# Supplementary Note: Stepwise Substitutions in a Minibinder Against an ApeI Dehydratase-like Domain

The target was an ApeI dehydratase-like domain-containing protein from Bacteroidota, possibly one domain of a longer chain.

Target sequence: MKIENLYSIDKTDISAGNSYSEEAIFKISLNPESEIFKGHFPGTPVLPGVCTMEIVKDCTESLLKREIIFTRIPQCKFTGMVDPNLDRILEVKITAKNSDDGSITINAVVFAHDSGRAILKFKGYV

The binder was a 66-residue minibinder with a short N-terminal strand, two helices and a C-terminal loop.

Starting binder sequence: NPSELEVRMDLKQIKKLDKLKKKFAKAIKKAKKKSKKAIKKLFKKLMKAYLKILGFNPKNFEPIFF

Backbone model:
């Protein structure tokens, strides 16, 4: 479910992988004027963690060129809060590795573009 | 460290989270007509529900963490 008017995804690089893996780095532009920041939180805007997870899902769908649902998320570690006025641009590095059983392992790291500060570390299965 | 939070989710939790994301989307659409105070209260409730799905006690966490 796409959250209206919160961010846009710009595709910056897709690395050539092998038959078992793909990599991509996405640039994400946050909209500080999103209604979400009126509520989360007045005077102290913070990107909700559920939205950061949605960004990872959207980038994963872009990489895989299809809609997905994660069947398990063995790791989702939030390591930094995001103020959209200070860290308006995020980067998402995604690695997708195919397994022999047909499952796909997704590893993602979200970080602030300008500072390199880590925001989220993620592992999930598709 | 209160600035970090790590979770693990099975499919049941992921499905509950997907339903909560739909509530977030509806709440954002309604936010245009609400005061700042009402919006803050609404998102505080949604964040507490989110923490419960992840298996955390909302009383032990600052709402801004999520």
């Amino acid at each position: 479910m796409k959250i209206e008017n919160l961010y846009s995804i710009d595709k910056t690089d897709i690395s050539a992988g092998n038959s078992y893996s793909e990599e991509a780095i996405f640039k994400i532009s946050l909209n500080p004027e999103s209604e979400i920041f009126k509520g989360h939180f007045p005077g102290t805007p913070v990107l909700p963690g559920v939205c950061t997870m949605e960004i990872v899902k959207d980038c994963t769908e872009s990489l895989l060129k299809r809609e997905i649902i994660f069947t398990r998320i063995p790791q989702c570690k939030f390591t930094g809060m995001v103020d959209p006025n200070l860290d308006r641009i995020l980067e998402v590095k995604i690695t997708a590795k195919n397994s022999d059983d047909g499952s796909i392992t997704i590893n993602a790291v979200v970080f602030a573009h300008d500072s390199g500060r880590a925001i989220l570390k993620f592992k999930g299965y598709v | 460290n209160p600035s970090e939070l790590e979770v693990r989710m099975d499919l049941k939790q992921i499905k509950k989270l997907d339903k909560l994301k739909k509530k977030f989307a509806k709440a954002i659409k309604k936010a245009k007509k609400k005061s700042k105070k009402a919006i803050k209260k609404l998102f505080k409730k949604l964040m507490k529900a989110y923490l419960k799905i992840l298996g955390f006690n909302p009383k032990n966490f600052e709402p801004i963490f999520f």

Both the structures and the outcomes were computed, by scoring modelled interfaces, and nothing was measured; whether any design really binds is unknown.

The site on the target combined an edge strand (T71 to K77), a helix around V50, M53, E54 and K57, a short helical stretch from E35 to G39, and the N-terminal residues M1 to E4. In the starting model, binder strand residues 5 to 9 paired with the target strand through backbone hydrogen bonds. Binder helix 1 lay over target residues V50, M53 and the N-terminus, helix 2 faced the G39 to P42 region, and the C-terminal loop reached target F41. Each round below applied its substitutions to the working design, meaning the best design so far.

## 1. M9N and I28S

The M9N/I28S variant was predicted to bind the target far worse than the starting design, which remained the working design. In the binder strand, M9 packed against target M53 and I73 and shared a backbone hydrogen bond with I73. I28, on helix 1, packed against target I3 and I36. The variant was not placed with confidence, so its new contacts could not be read. Both substitutions put small polar groups where nonpolar side chains had been, a likely source of the loss, although the round did not separate them.

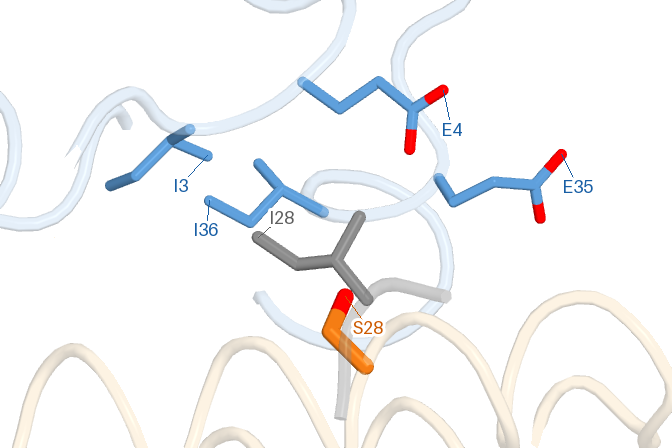
Binder substitution I28S, with the old side chain in gray, the new one in orange and target residues I3, E4, E35 and I36 in blue, the variant laid onto the earlier design's pose. In every panel, a dashed line is a polar contact in that particular model; some don't hold up in repeat predictions, and the text doesn't count them.

## 2. K21E and K40R

The K21E/K40R variant was predicted to lose affinity for the target, and the working design was kept. K21, on helix 1, had packed on target V50 and formed a salt bridge with target E54. K40, on helix 2, had packed on target P42. No reliable placement was obtained for the variant. K21E put a negative charge where a positive one had faced E54, so repulsion probably contributed; K40R preserved its charge, but its own effect was not isolated.

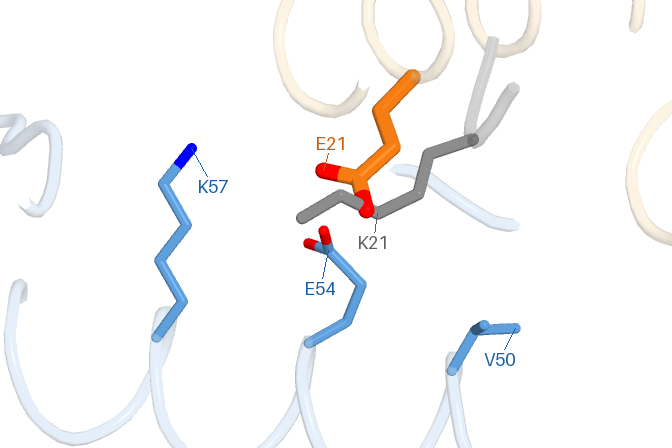
Binder substitution K21E beside target residues V50, E54 and K57.

## 3. K21M and M47Q

K21M and M47Q in the binder were expected to raise affinity for the target, by a plain margin, and both were carried forward. M21 kept the packing on target V50 but gave up the salt bridge with target E54. On helix 2, M47 had packed on target H40, whereas Q47 made no steady contact. Elsewhere, binder L11 gained a backbone hydrogen bond with target T71, I14 reached I69, and D18 formed a salt bridge with K57. A nonpolar side chain may simply have suited V50 better than a charged one, but the share owed to M47Q is unknown.

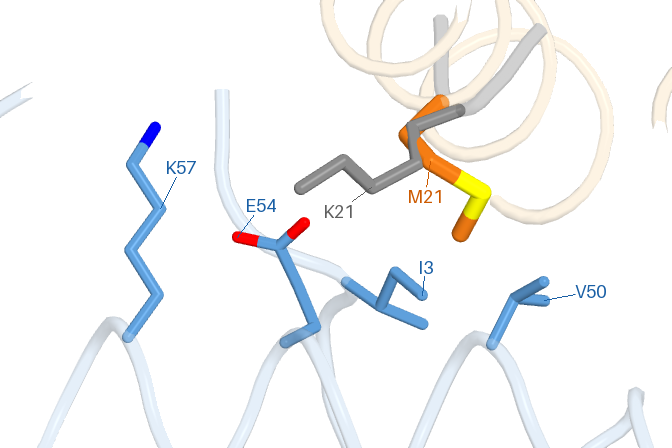
Binder substitution K21M beside target residues I3, V50, E54 and K57.

## 4. M21Q and F43L

Upon M21Q and F43L, the complex with the target was predicted to form far less readily, and the working design stood. M21 had packed on target V50. F43, on helix 2, now sat against target I36, H40 and P48. The model gave no trustworthy arrangement for the variant. Q21 would have offered V50 a polar side chain, and L43 would have removed an aromatic ring; either loss, or both, could underlie the result.

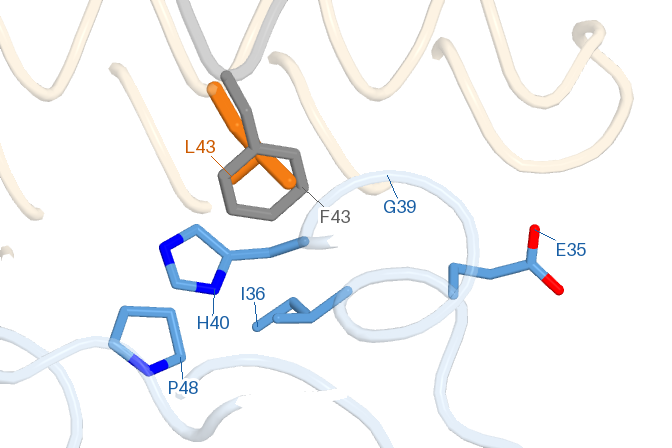
Binder substitution F43L beside target residues E35, I36, G39, H40 and P48.

## 5. I14K and K29R

The I14K/K29R variant was predicted to bind the target far worse, so neither substitution was kept. I14, on helix 1, had packed against target I69, F70, R72 and I73. Farther along the same helix, K29 had packed on target E4 and formed a salt bridge with it. The variant's pose was too uncertain to interpret. K29R retained the positive charge, while I14K placed a charge in a largely nonpolar pocket beside target R72, which makes I14K the likelier cause, though this was not tested alone.

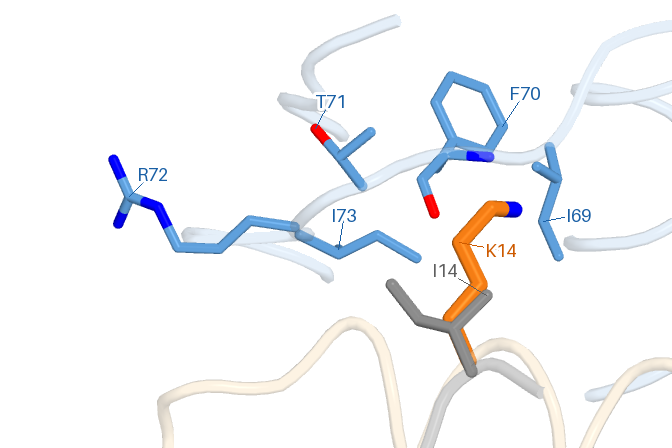
Binder substitution I14K beside target residues I69, F70, T71, R72 and I73, the variant laid onto the earlier design's pose.

## 6. F43L and Y50R

The F43L/Y50R variant was predicted to lose much of its affinity for the target, and the working design was unchanged. Here the new contacts could be read. L43 touched target G39 and H40 but no longer I36 or P48, while R50, on helix 2, still packed on V50 as Y50 had. Binder I28 also lost I36, and I64 lost V46. The smaller, non-aromatic L43 probably covered less of the target surface, but Y50R may have contributed as well.

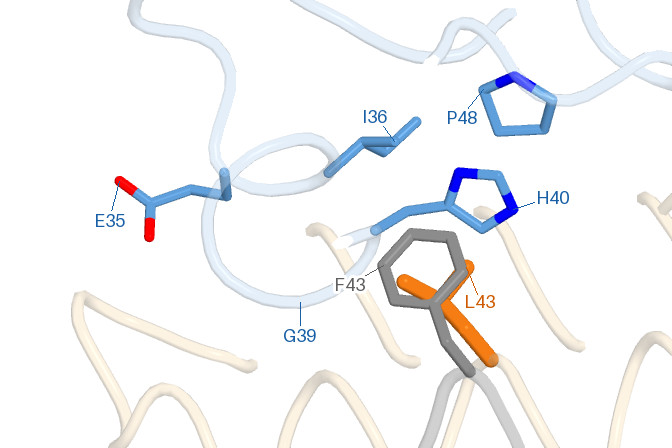
Binder substitution F43L, paired in this round with Y50R, beside target residues E35, I36, G39, H40 and P48.

## 7. D18I and I64W

D18I and I64W in the binder were expected to lower affinity for the target by a large margin, and neither was retained. D18, on helix 1, had formed a salt bridge with target K57. I64, in the C-terminal loop, had packed on target F41, V46 and M81. The variant lacked a dependable pose. Isoleucine cannot pair with the charge on K57, a plausible part of the loss; the effect of the bulkier W64 could not be told apart from it.

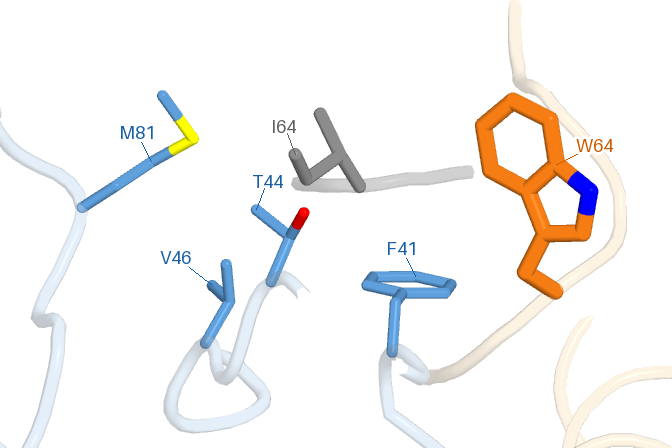
Binder substitution I64W beside target residues F41, T44, V46 and M81, the variant laid onto the earlier design's pose.

## 8. D10Y and I14M

Upon D10Y and I14M, the complex with the target was predicted to form far less readily, and the working design persisted. D10, in the loop between strand and helix 1, had only grazed target T71. I14 had rested on target I69, F70, R72 and I73. Again, the new interface was not modelled with confidence. Methionine is nonpolar too, so polarity does not account for I14M; its longer, unbranched shape may have fitted less well, or the bulky Y10 may have interfered.

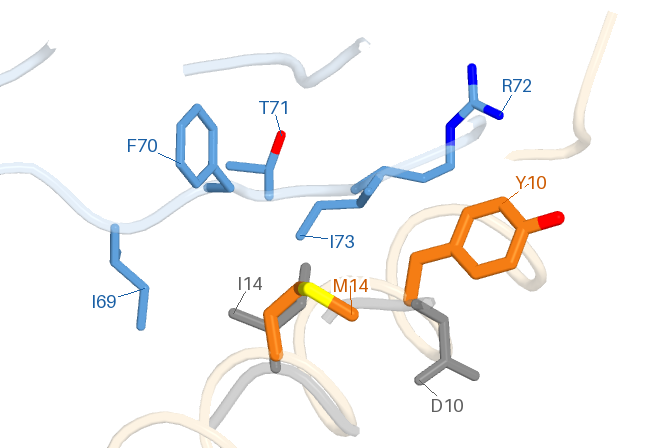
Binder substitutions I14M and D10Y beside target residues I69, F70, T71, R72 and I73, the variant laid onto the earlier design's pose.

## 9. M9N and A31K

The M9N/A31K variant was predicted to bind the target far worse, leaving the working design in place. M9 had packed on target I73 and paired with it through the backbone. A31, on helix 1, had packed on target E35. The variant's contacts remained unresolved. Asparagine lacks the long nonpolar side chain of methionine, which may have mattered beside I73. A31K would have brought a positive charge near the acidic E35, so charge alone gives no reason to blame it.

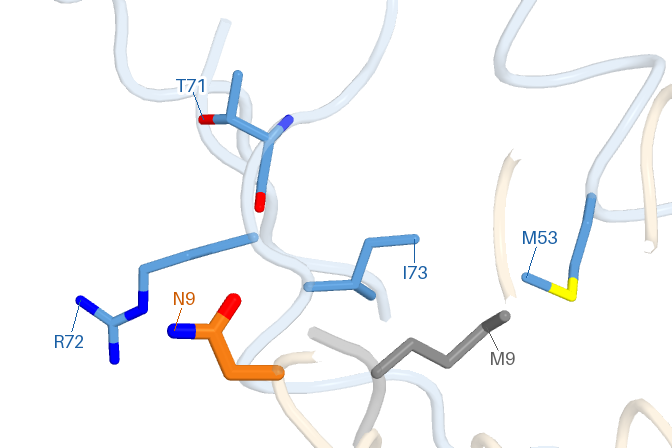
Binder substitution M9N beside target residues M53, T71, R72 and I73.

## 10. M9E and I64M

The M9E/I64M variant was predicted to lose affinity for the target heavily, and the working design was retained. The strand residue M9 still packed on target I73, and the loop residue I64 on F41, V46 and M81. No firm pose emerged for the variant. M9E placed a negative charge against nonpolar I73, a likely cost, whereas I64M kept a nonpolar side chain; even so, the two effects were not separated.

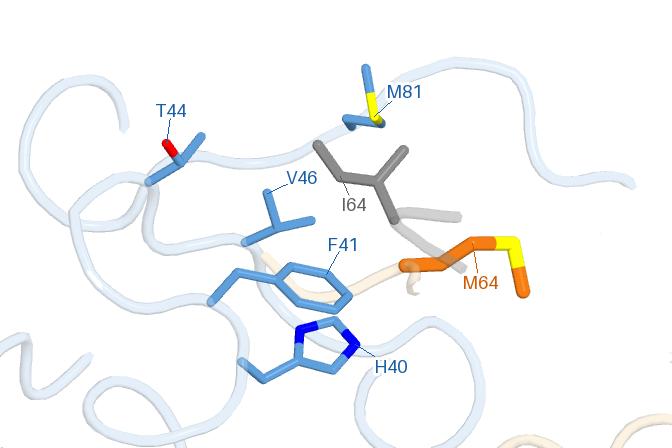
Binder substitution I64M beside target residues H40, F41, T44, V46 and M81, the variant laid onto the earlier design's pose.

## 11. L5F and L17F

L5F and L17F in the binder were expected to raise affinity for the target, again plainly, and both entered the working design. At the start of the strand segment, F5 kept both the backbone hydrogen bond and the packing that L5 had made with target F78. On helix 1, L17 had packed on target M53, and F17 covered V50 as well. Binder A25 gained target K2 and I39 gained I36, while F66 lost its packing on F78. The larger aromatic side chain at position 17 may have helped by spanning both V50 and M53.

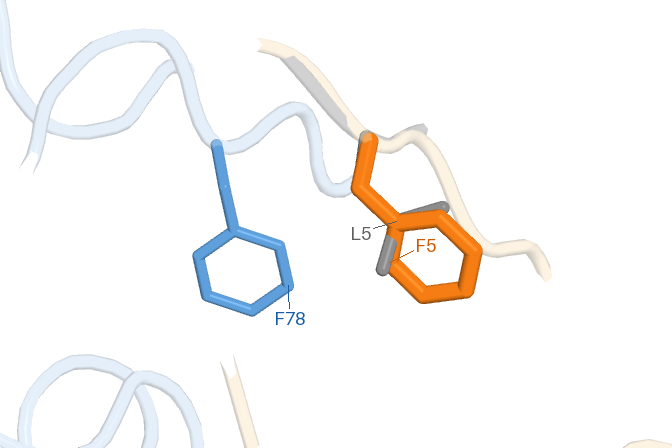
Binder substitution L5F beside target residue F78.

## 12. D18Q and P63M

Upon D18Q and P63M, the complex with the target was predicted to form far less readily, and the substitutions were dropped. D18 had bridged to target K57, despite lying near the like-charged E54. Q18 merely grazed I69. In the C-terminal loop, P63 had lightly contacted target F41, and M63 lightly contacted H40. Binder A25 also lost K2, and I39 lost I36. Loss of the negative charge facing K57 is a reasonable explanation, with some doubt left by P63M.

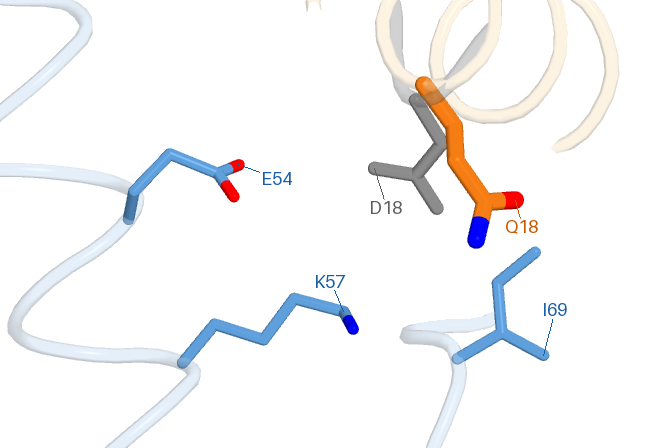
Binder substitution D18Q beside target residues E54, K57 and I69.

## 13. I64Y and F65Y

The I64Y/F65Y variant was predicted to bind the target about as well as the working design, which was not replaced. In the C-terminal loop, Y64 kept I64's packing on target F41 and M81 and added V46. F65 had shared a backbone hydrogen bond with target G49 and packed on M81; Y65 lost both and only brushed F78. The gain at position 64 may have offset the loss at 65.

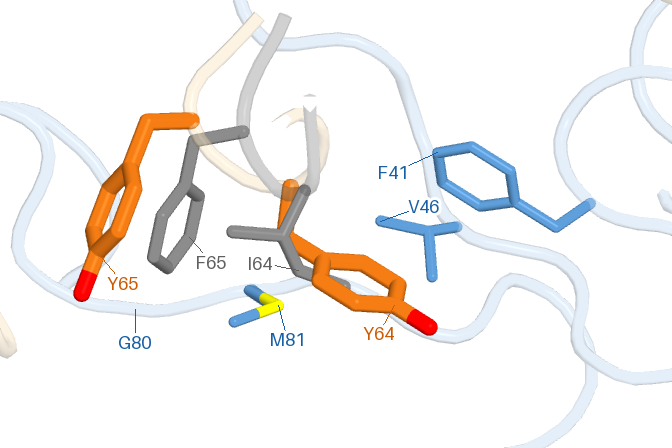
Binder substitutions I64Y and F65Y beside target residues F41, V46, G80 and M81.

## 14. V7T and R8G

The V7T/R8G variant was predicted to keep roughly the affinity of the working design, and it was not carried forward. In the strand, T7 preserved the backbone hydrogen bond with target C76 but lost V7's packing there. R8 had used its side chain to hydrogen-bond to the backbone of target P74 and had packed on it; G8, with no side chain, made only slight contact with I73 and P74. Binder E6 gained a hydrogen bond to Q75, while M9 lost its packing on I73 and L11 its backbone bond with T71. The retained pairing at C76 may have limited the damage.

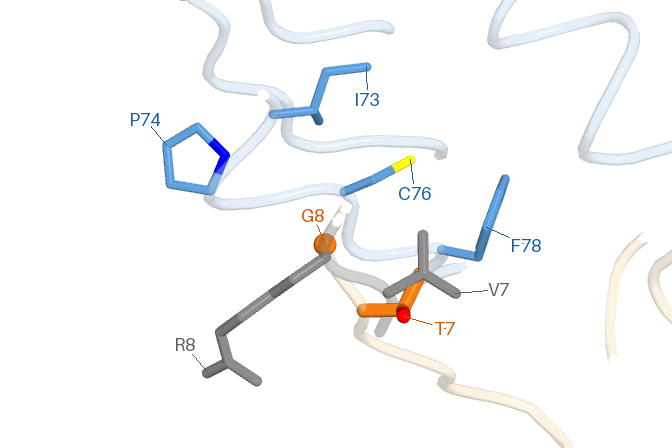
Binder substitutions V7T and R8G beside target residues I73, P74, C76 and F78.

## 15. E4P and F66L

E4P and F66L in the binder were expected to raise affinity for the target, by a plain margin, and both were carried forward. Binder E4, near the N-terminus, had formed a salt bridge with target K77 and packed on T79; P4 only skimmed F78. At the C-terminus, the backbone of F66 had hydrogen-bonded to target H40, whereas L66 lightly met L47 and G49. Binder V7 also lost its packing on C76, and I64 its packing on M81. These contacts do not explain the improvement.

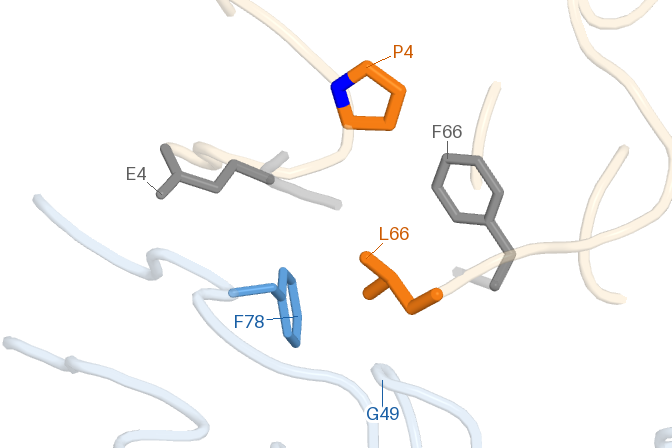
Binder substitutions F66L and E4P beside target residues G49 and F78, the old binder laid onto the new pose.

## 16. F5L and M9I

Upon F5L and M9I, the complex with the target was predicted to form far less readily, and the working design was left as it was. F5 had packed on target F78 and paired with it through the backbone; M9 had a backbone hydrogen bond with I73. The variant's interface could not be assigned confidently. F5L restored the starting residue and gave up an aromatic ring. M9I stayed nonpolar but replaced a flexible, unbranched side chain with a branched one. Either change may have contributed.

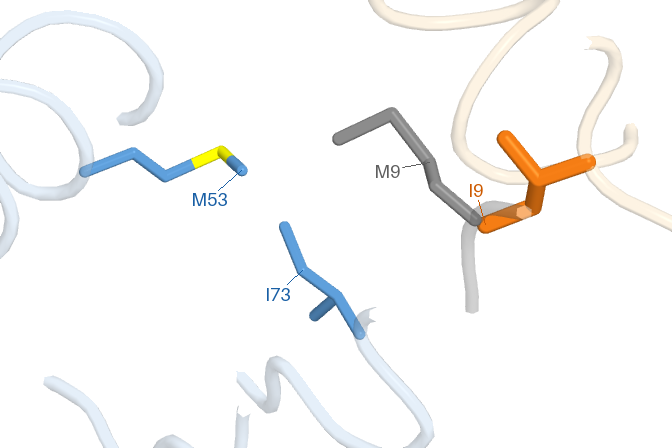
Binder substitution M9I beside target residues M53 and I73, the variant laid onto the earlier design's pose.

## 17. K40S and F43Q

The K40S/F43Q variant was predicted to bind the target far worse, and neither substitution was adopted. On helix 2, K40 had barely met target G39, while S40 packed on G39 and P42. F43 had packed on I36, H40 and P48; the Q43 side chain instead hydrogen-bonded to the backbone of I36 and packed on G39. Binder V7, M21 and F24 gained contacts with C76, I3 and I36 respectively, while K26 lost M1 and K36 lost P42. The new hydrogen bond probably did not make up for the lost aromatic surface.

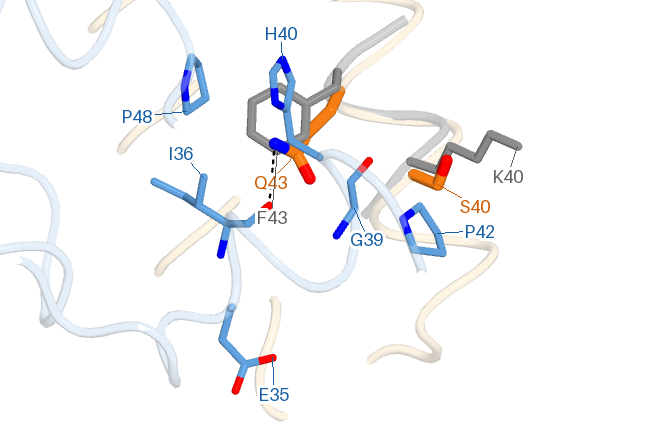
Binder substitutions F43Q and K40S beside target residues E35, I36, G39, H40, P42 and P48.

## Final design

The best design overall was the one reached in round 15. It carried E4P, L5F, L17F, K21M, M47Q and F66L, and was predicted to bind far better than the start.

Final binder sequence: NPSPFEVRMDLKQIKKFDKLMKKFAKAIKKAKKKSKKAIKKLFKKLQKAYLKILGFNPKNFEPIFL

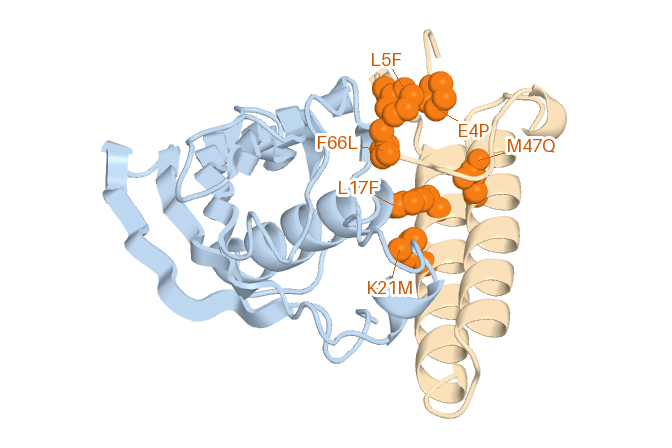
The whole final complex, with the target in pale blue, the binder in pale orange and the side chains that differ from the start as orange spheres.

## What this target wants from a binder

The predictions favored a binder strand paired along target residues I73 to F78, with nonpolar helix faces packed beside it. At position 9, methionine was preferred: asparagine, glutamate and isoleucine all accompanied large losses, though always with a second substitution. Position 14 appeared to need isoleucine against F70 and I73, since lysine and methionine both fared badly in paired changes.

Facing V50 and M53, the predictions favored phenylalanine at 17 and methionine at 21; glutamate or glutamine at 21 is best avoided. An acid at 18 seemed valuable opposite K57. On helix 2, phenylalanine at 43 suited the I36, H40 and P48 surface, and neither leucine nor glutamine replaced it successfully in any pairing.

Other positions were more forgiving or less clear. Threonine at 7 with glycine at 8, and tyrosine at 64 with tyrosine at 65, were tolerated without gain. Phenylalanine at 5 was favored alongside F17, but its separate value was not shown, and the benefit of P4 and L66 remains unexplained. Above all, the predictions advise against placing polar or charged side chains on the nonpolar patches around V50 and I73, and against trimming the aromatic ring at position 43.